# A nanobody against a NodB homology domain

The target was a NodB homology domain-containing protein from Eubacteriales, possibly a single domain of it: MLSILKKKKVHVTFFMTGGWIEQYPDDVKAIAAAGHELGNHSENHKQMSTLSSEECKKELMTPHKKVKKLTGIDMKVFRPPYGDYNDTLITTVRECGYSPIQWDVDTHDVDSNTLLRAI

We started from this nanobody: QVQLVETGGGLVQPGGSLRLSCTASGFFFIIEELTWYRQAPGKQRELVAVIAIHTGGTNYTDSVRGRFTISRDNTKNMVYLQMNSLKPEDTAVYYCNVLGLRSWGQGTQVTVSS

Predicted structure:
Amino acid sequence: MLSILKKKKVHVTFFMTGGWIEQYPDDVKAIAAAGHELGNHSENHKQMSTLSSEECKKELMTPHKKVKKLTGIDMKVFRPPYGDYNDTLITTVRECGYSPIQWDVDTHDVDSNTLLRAI
Amino acid sequence: QVQLVETGGGLVQPGGSLRLSCTASGFFFIIEELTWYRQAPGKQRELVAVIAIHTGGTNYTDSVRGRFTISRDNTKNMVYLQMNSLKPEDTAVYYCNVLGLRSWGQGTQVTVSS
């Protein structure tokens, strides 16, 4: 996958769970080294609208620290598992310096100038 | 690169059923979520159903909960949307997409009309 993206000069965002980061640390480093954006998809892929603000912060910041340790990168974009969110989650992730992202875009544009929809 | 193809749309009467298919090619094992969306004329695209590829966990928008079922066949790299008790308001183009993909397929038209 990375070689095809490099050949086409395309940069994308990879949203990763904490489990994925632990299982594939070399792939996390390779994705970053190829110039792609690293995105946060929570630690445990839970329905985060059922969680307290403190629990949401733990789910967000645990994978953040894992990626920071591996790459030195502070992730900035978060995709809620299942597309599931409420005001508590959105407020919490913004307080942590994240932009919560919906992947739905309004066009069928395959080029890189179509942005992920911020919530 | 992952490529997604939607099939299975058609014309049905209210109360009818359809099964949509999303065929994924490429690196299916790195896909964490697959989502069905729909877009009716003049409306924004909306989330319909989500499946976590590795665990099988699911979620649905409220308007389809209890009527639609998302499922997967990991041996065929396919995800399905079983749509039962269809209503005219389910009329839309249906799309599948994966976490991080910034492009859309052609979709498959679902029309529910008497």

The target site combined aromatic side chains (Phe14, Trp20, Tyr24, Tyr82, Trp103) with polar and charged ones (Thr17, Asp27, His41, His45, Arg79). Residues are numbered sequentially along each chain, without an antibody scheme. Nothing here was measured; every structure and outcome is a prediction.

The starting nanobody, which the model could not place reliably, served as the first running best.

## Glu32→Gln + Leu99→Asp + Arg102→His

In the first round, this variant was predicted to be a stronger binder, and it became the running best. The nanobody now had a defined position. Its Gln32, in CDR1, lay against the target's Met16 and Trp20 and hydrogen-bonded to Thr17, while Asp99 and His102 in CDR3 only grazed the surface. Gln32 made the clearest contacts, but the three substitutions shared the credit.

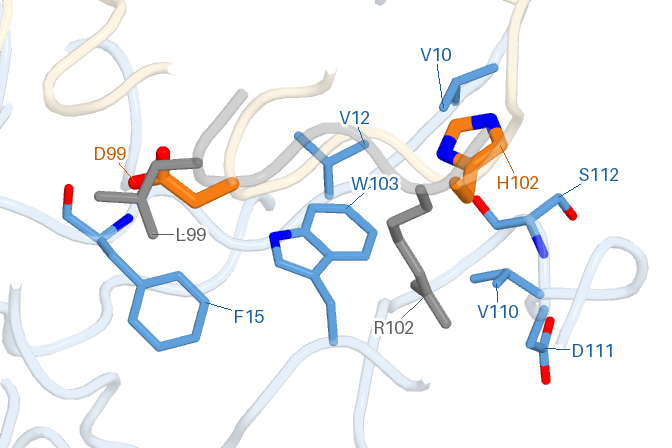
Arg102→His and Leu99→Asp near target Val12, Phe15 and Trp103, with old side chains gray, new ones orange and target residues blue. These views use one predicted model apiece and draw its polar contacts as dashes; the text goes by what most predictions agree on, which may be fewer bonds.

## Glu33→Asp + Val50→Thr + Asp99→Asn

The predicted grip of this variant loosened sharply, and no reliable placement remained. Binder Glu33, in CDR1, had engaged the target's His41, His45, Arg79 and Tyr82 backbone, and Val50, in CDR2, had rested on Tyr82. Shortening the acid or making the valine polar could each have hurt; we could not separate these from the change at 99.

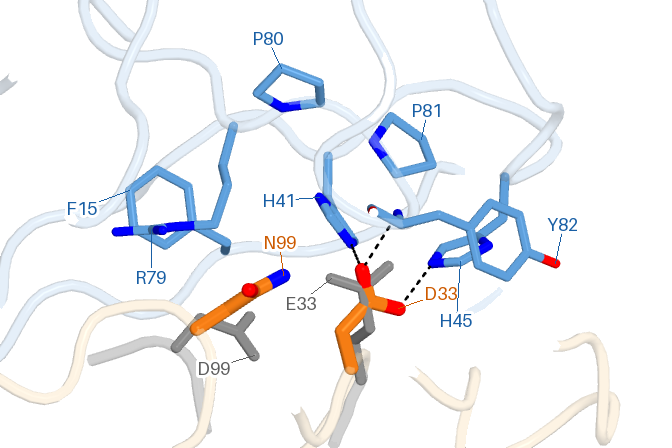
Glu33→Asp and Asp99→Asn, with target His41, His45, Arg79 and Tyr82.

## Phe29→Arg

Our model estimated that Phe29→Arg boosted binding, and we carried it forward. The CDR1 phenylalanine had leaned on the target's Trp20 and Tyr24. Arginine kept the Tyr24 contact, hydrogen-bonded to Trp20 through its backbone and formed a salt bridge with target Asp27. A long chain with a positive tip apparently suited an aromatic patch bordered by an acid.

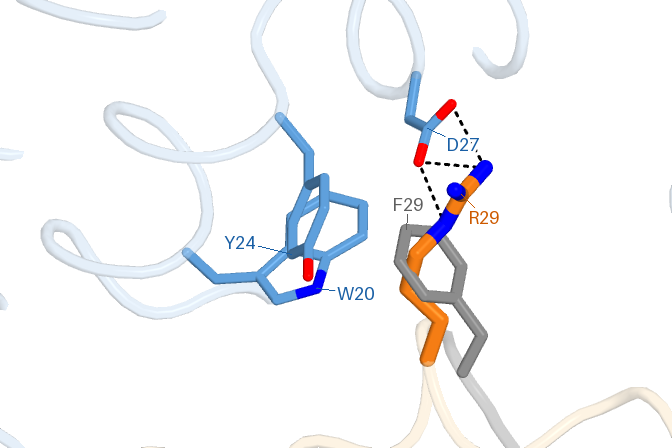
Phe29→Arg, with target Trp20, Tyr24 and Asp27.

## Gln32→Ile

As a variant of the running best, Gln32→Ile was a much weaker predicted binder. Isoleucine still touched the target's Met16 and Trp20, but could not replace glutamine's hydrogen bonds to the side chain and backbone of Thr17. Binder Ile30 and His102 also lost packing. Hydrophobic contact alone seemed insufficient here.

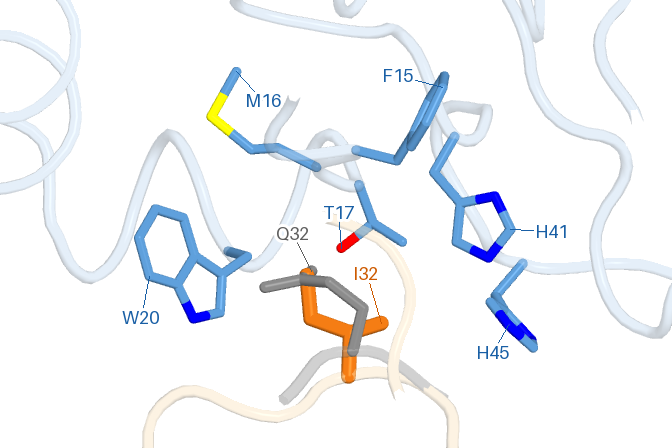
Gln32→Ile, with target Met16, Thr17 and Trp20.

## Asn59→His + Asp99→Val + Leu101→Met

The modelled grip neither tightened nor loosened appreciably, so the running best stayed. Binder position 59, in CDR2, lost its hydrogen bond to target Gln47, and 101 left target Met1. Valine at 99 kept the packing on target Arg79 and Trp103, without aspartate's salt bridge and hydrogen bond. Either those contacts mattered little, or a new bond from binder His102 to the target's Ser112 backbone compensated.

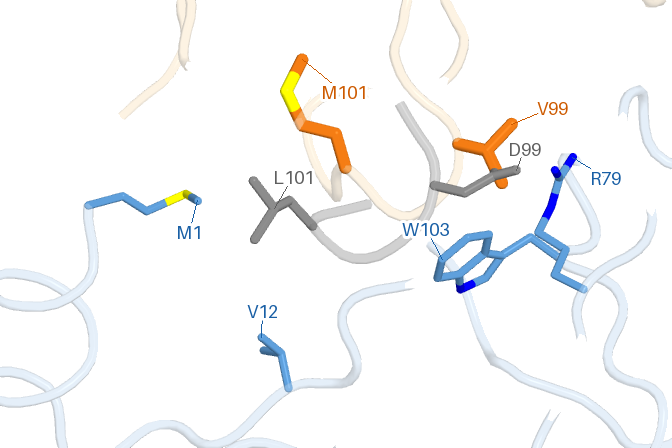
Asp99→Val and Leu101→Met, with target Met1, Arg79 and Trp103.

## Gln32→Val + Asn59→Ile + Asp99→Leu

Our model estimated that these substitutions greatly diminished binding, and it could no longer settle on a position. All three replaced polar groups with hydrocarbon. Binder positions 59 and 99 had just tolerated losing their hydrogen bonds, so the likeliest cause was losing those between Gln32 and target Thr17.

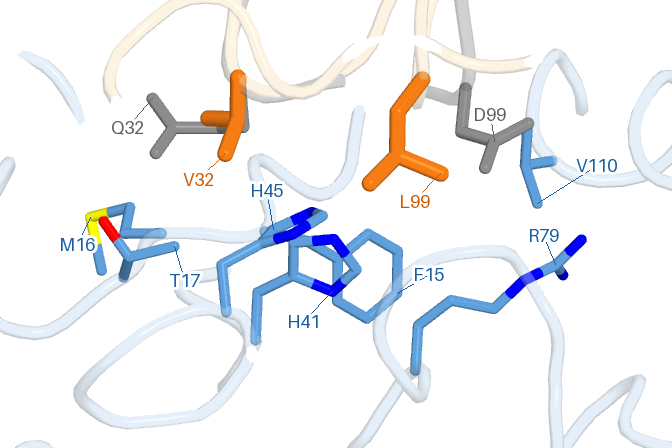
Gln32→Val and Asp99→Leu, with target Met16, Thr17 and Arg79.

## Arg29→Ser

This variant was predicted to be a weaker binder than the running best. Serine only brushed the target's Trp20, giving up both the Tyr24 packing and the Asp27 salt bridge. Phenylalanine had offered bulk and serine offered polarity, but arginine's combination of reach and charge appeared to serve better than either.

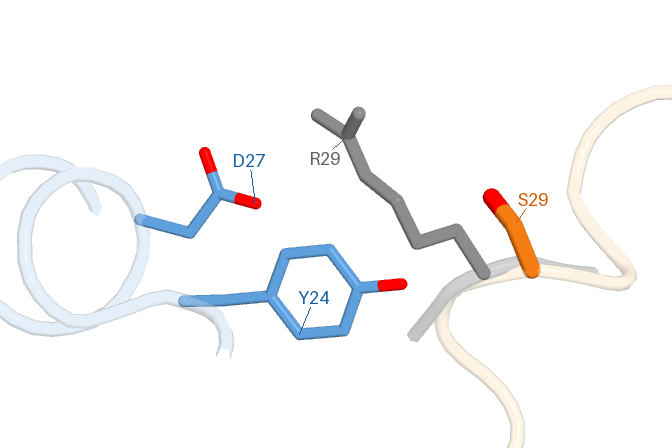
Arg29→Ser, with target Tyr24 and Asp27.

## Glu33→Asp

The predicted grip of the Glu33→Asp variant loosened. Aspartate still hydrogen-bonded to the target's His45 and Tyr82 backbone, and picked up His41, but lost the Arg79 salt bridge and the packing on His45. Binder Gln32 also let go of the target's Thr17 backbone. The charge was unchanged, so glutamate's extra methylene probably supplied necessary reach.

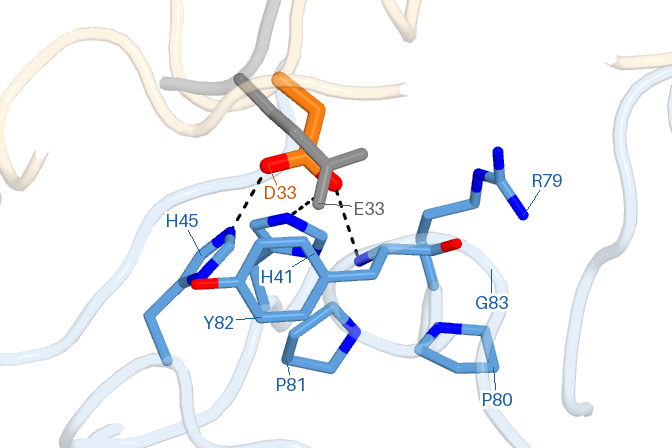
Glu33→Asp, with target His41, His45, Arg79 and Tyr82.

## Asp99→Glu

Our model estimated that Asp99→Glu left binding essentially unchanged, and we kept aspartate. The longer acid preserved the salt bridge to target Arg79 but left target Trp103, which binder Trp104 now touched. Side-chain length evidently mattered less here than at position 33.

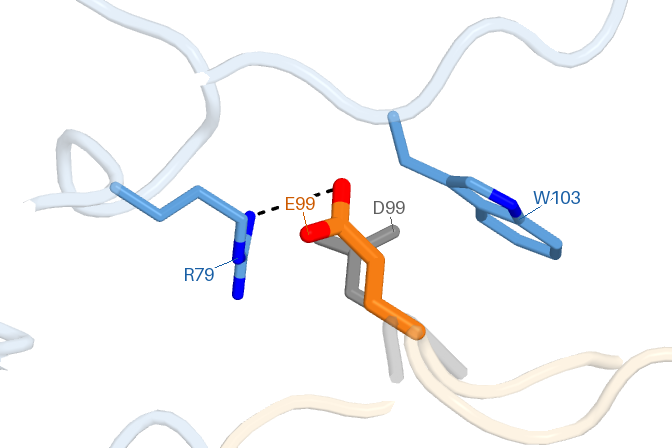
Asp99→Glu, with target Arg79 and Trp103.

## Arg29→Tyr + Gln32→Glu + Asp99→Leu

This variant was a far weaker binder in the model, with no dependable placement. Tyrosine could not form a salt bridge with target Asp27, nor leucine with Arg79. Glutamate, though shaped like glutamine, lacks the amide hydrogens that may have served target Thr17. Any of these losses could have contributed.

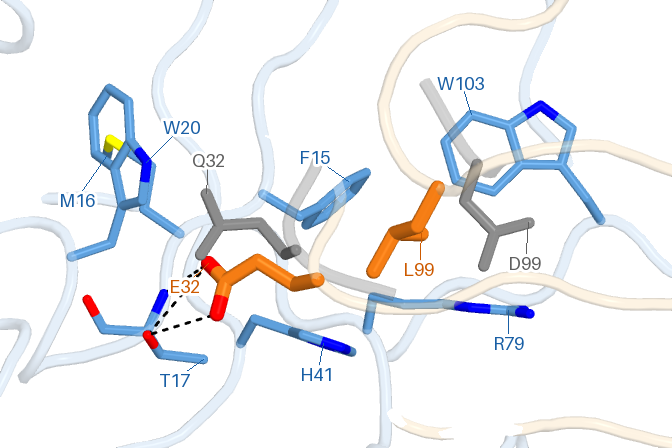
Gln32→Glu and Asp99→Leu, with target Thr17, Trp20, Arg79 and Trp103.

## Ile30→Val + Ala52→Gln + Leu101→Glu

The computed grip loosened drastically, again leaving the nanobody's position uncertain. Binder Ile30, in CDR1, had nestled among the target's Met1, Phe14 and Trp20; Ala52, in CDR2, had sat against His45; and Leu101 had touched Met1. Crowding at 52 or a charge beside methionine were plausible causes, though neither was isolated.

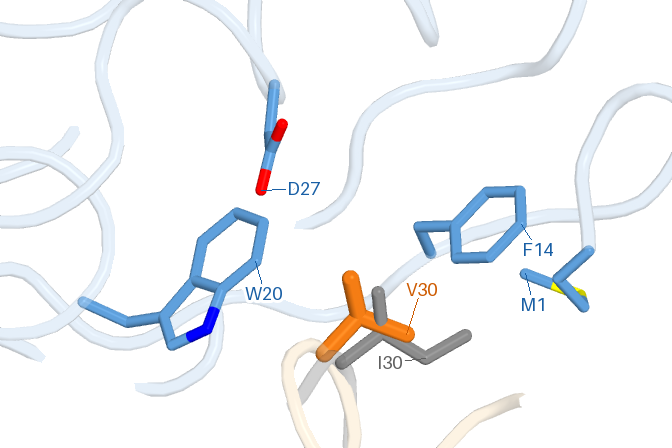
Ile30→Val, laid onto the earlier design's pose, with target Met1, Phe14 and Trp20.

## Thr55→His + Gly100→His + Leu101→Tyr

Our model estimated that this combination boosted binding, and it became the running best. Binder Thr55 in CDR2 and Gly100 in CDR3 had hardly reached the target. Now His55 lay against the target's Asn44 and His45, His100 met Phe14, and binder Ile30 gained target Ile31. Tyr101 left target Met1 and merely skimmed Lys8. The histidine rings probably filled unused space, though neither was tested alone.

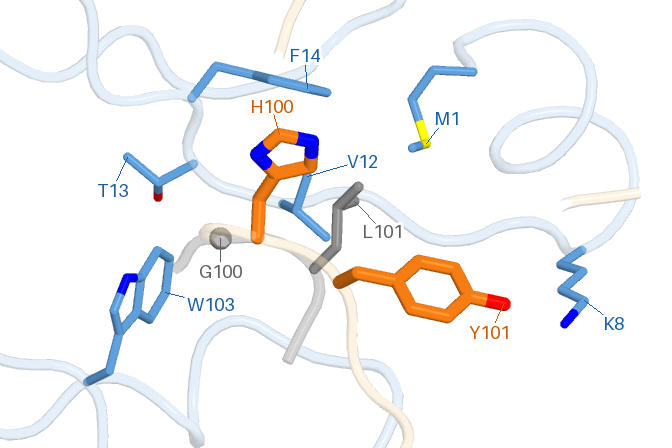
Gly100→His and Leu101→Tyr, with target Met1, Lys8 and Phe14.

## Gly26→Thr + Ile30→Thr + Asp99→Glu

This variant was predicted to be about as effective a binder as the running best, which we retained. Binder position 26, in CDR1, had no lasting contact either way. Thr30 kept target Phe14 and Trp20 but lost Met1 and Ile31, while binder Phe28 picked up Met1 and Ile4, perhaps compensating. Both acids at 99 simply rested on target Trp103.

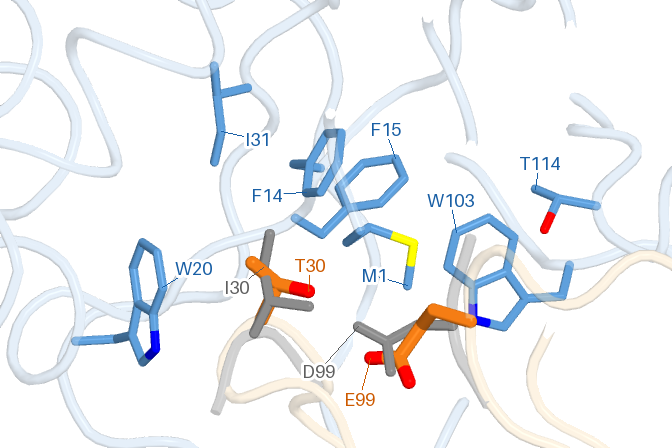
Ile30→Thr and Asp99→Glu, with target Phe14, Trp20, Ile31 and Trp103.

## Asp99→Val + Tyr101→Trp + Ser103→Asn

The predicted grip of this CDR3 variant loosened. Binder position 99 moved from target Trp103 to Arg79, Trp101 reached target Met1, and Asn103 found no stable partner. Meanwhile, binder His100 lost target Phe14 and Ile30 lost Ile31. Both contacts had arrived with the running best, so their loss may have outweighed the tryptophan's new packing.

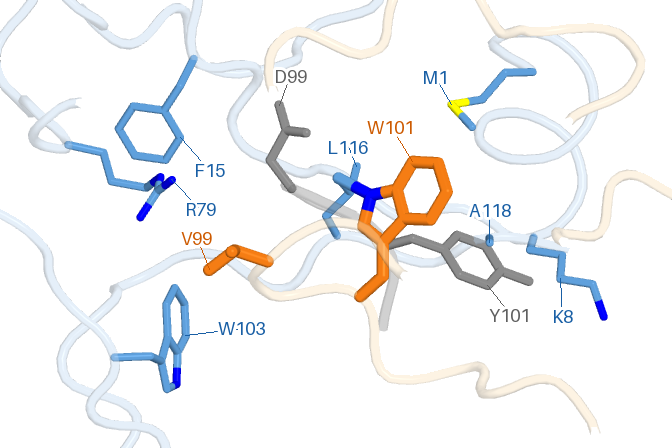
Tyr101→Trp and Asp99→Val, with target Met1, Arg79 and Trp103.

## Phe27→Leu + Arg29→Met + Asp99→Ser

Our model estimated that these substitutions severely diminished binding, and the nanobody shifted on the target. Binder Leu27 still touched target Met1, and Ser99 met Arg79 instead of Trp103. Met29, long but uncharged, lost target Tyr24 and Asp27. That echoed the serine result at 29, although the other substitutions may have contributed.

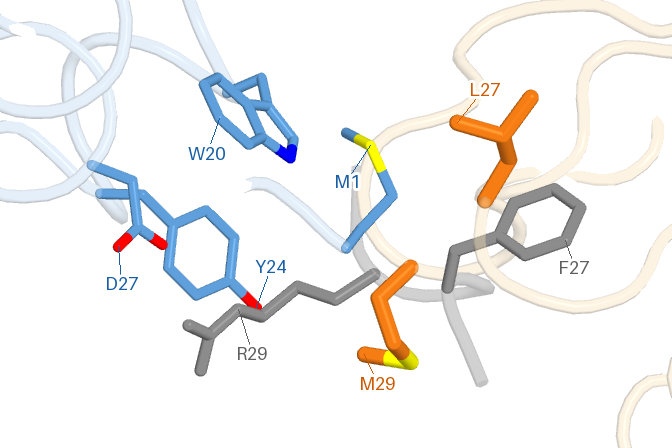
Arg29→Met and Phe27→Leu, with target Met1, Tyr24 and Asp27.

## Thr58→Ser

As a variant of the running best, Thr58→Ser was an equally effective binder by prediction, and threonine stayed. This CDR2 residue had only skirted the target's Gln47 and Tyr82, and serine still skirted Tyr82. The missing methyl group had apparently done little.

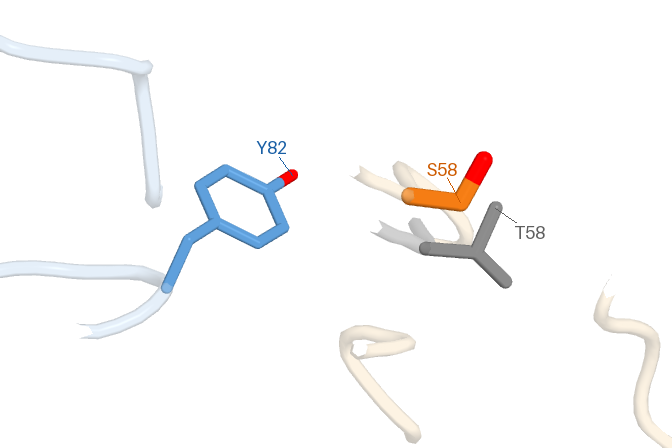
Thr58→Ser, with target Tyr82.

## Val50→Ala

The modelled grip of the Val50→Ala variant loosened. Valine had pressed against the target's Tyr82, which alanine scarcely reached. Binder Gly57 gained a backbone hydrogen bond to that tyrosine, while Ile30 lost target Ile31. The new bond seemed a poor exchange for nonpolar bulk against the ring.

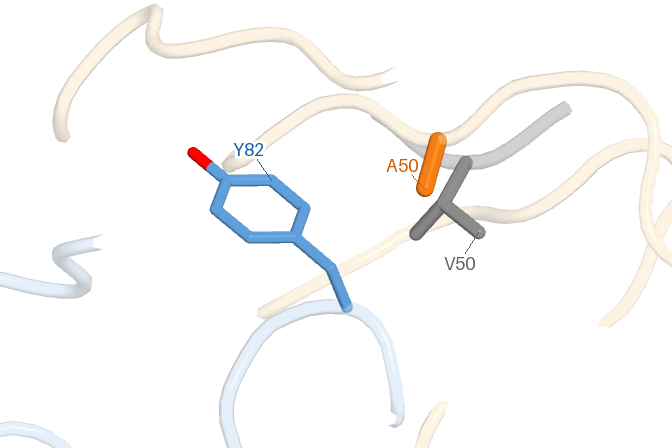
Val50→Ala, with target Tyr82.

## His55→Leu + Asn59→Thr + Asp99→Leu

Our model estimated that this combination diminished binding. Binder Leu55 kept target Asn44 but lost His45, and Thr59 kept Tyr82 but lost the Gln47 hydrogen bond. Leu99 spread over target His41, Arg79 and Trp103, yet more contact did not rescue the variant. The Gln47 bond had seemed dispensable earlier, which cast suspicion on 55 or 99 without settling the matter.

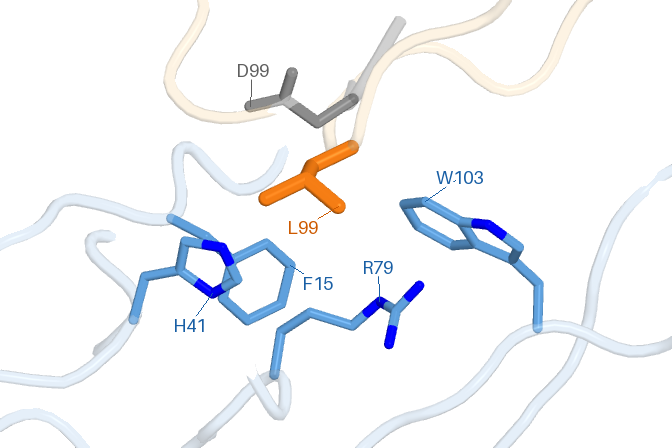
Asp99→Leu, with target His41, Arg79 and Trp103.

## What this target wants from a binder

The overall best carried Phe29→Arg + Glu32→Gln + Thr55→His + Leu99→Asp + Gly100→His + Leu101→Tyr + Arg102→His. It was predicted to bind far better than the start, with moderate confidence in its interface.

Its sequence was: QVQLVETGGGLVQPGGSLRLSCTASGFFRIIQELTWYRQAPGKQRELVAVIAIHHGGTNYTDSVRGRFTISRDNTKNMVYLQMNSLKPEDTAVYYCNVDHYHSWGQGTQVTVSS

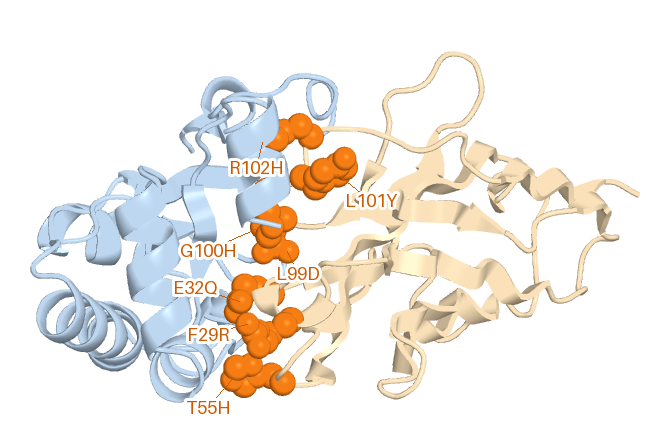
The final complex, with the target pale blue, the binder pale orange and side chains that differ from the start as orange spheres.

The predictions favored an interface anchored by CDR1. Binder position 29 did best with a long, positive side chain spanning the target's Tyr24 and Asp27. Position 32 favored glutamine, which packed on Met16 and Trp20 while hydrogen-bonding to Thr17. Position 33 favored glutamate, long enough to reach Arg79 while holding His45. In CDR2, position 50 preferred valine's nonpolar bulk against Tyr82.

On less direct evidence, the predictions favored binder histidines at 55, beside target Asn44 and His45, and at 100, beside Phe14. Binder position 58 tolerated serine and 99 either acid, and 26, 30 and 59 tolerated change in some combinations.

What the predictions argued against was removing the charge at binder position 29, putting hydrocarbon at 32, and shortening 33 or 50. Across these rounds, added hydrophobic contact did not appear to make up for losing a well-placed polar group in CDR1.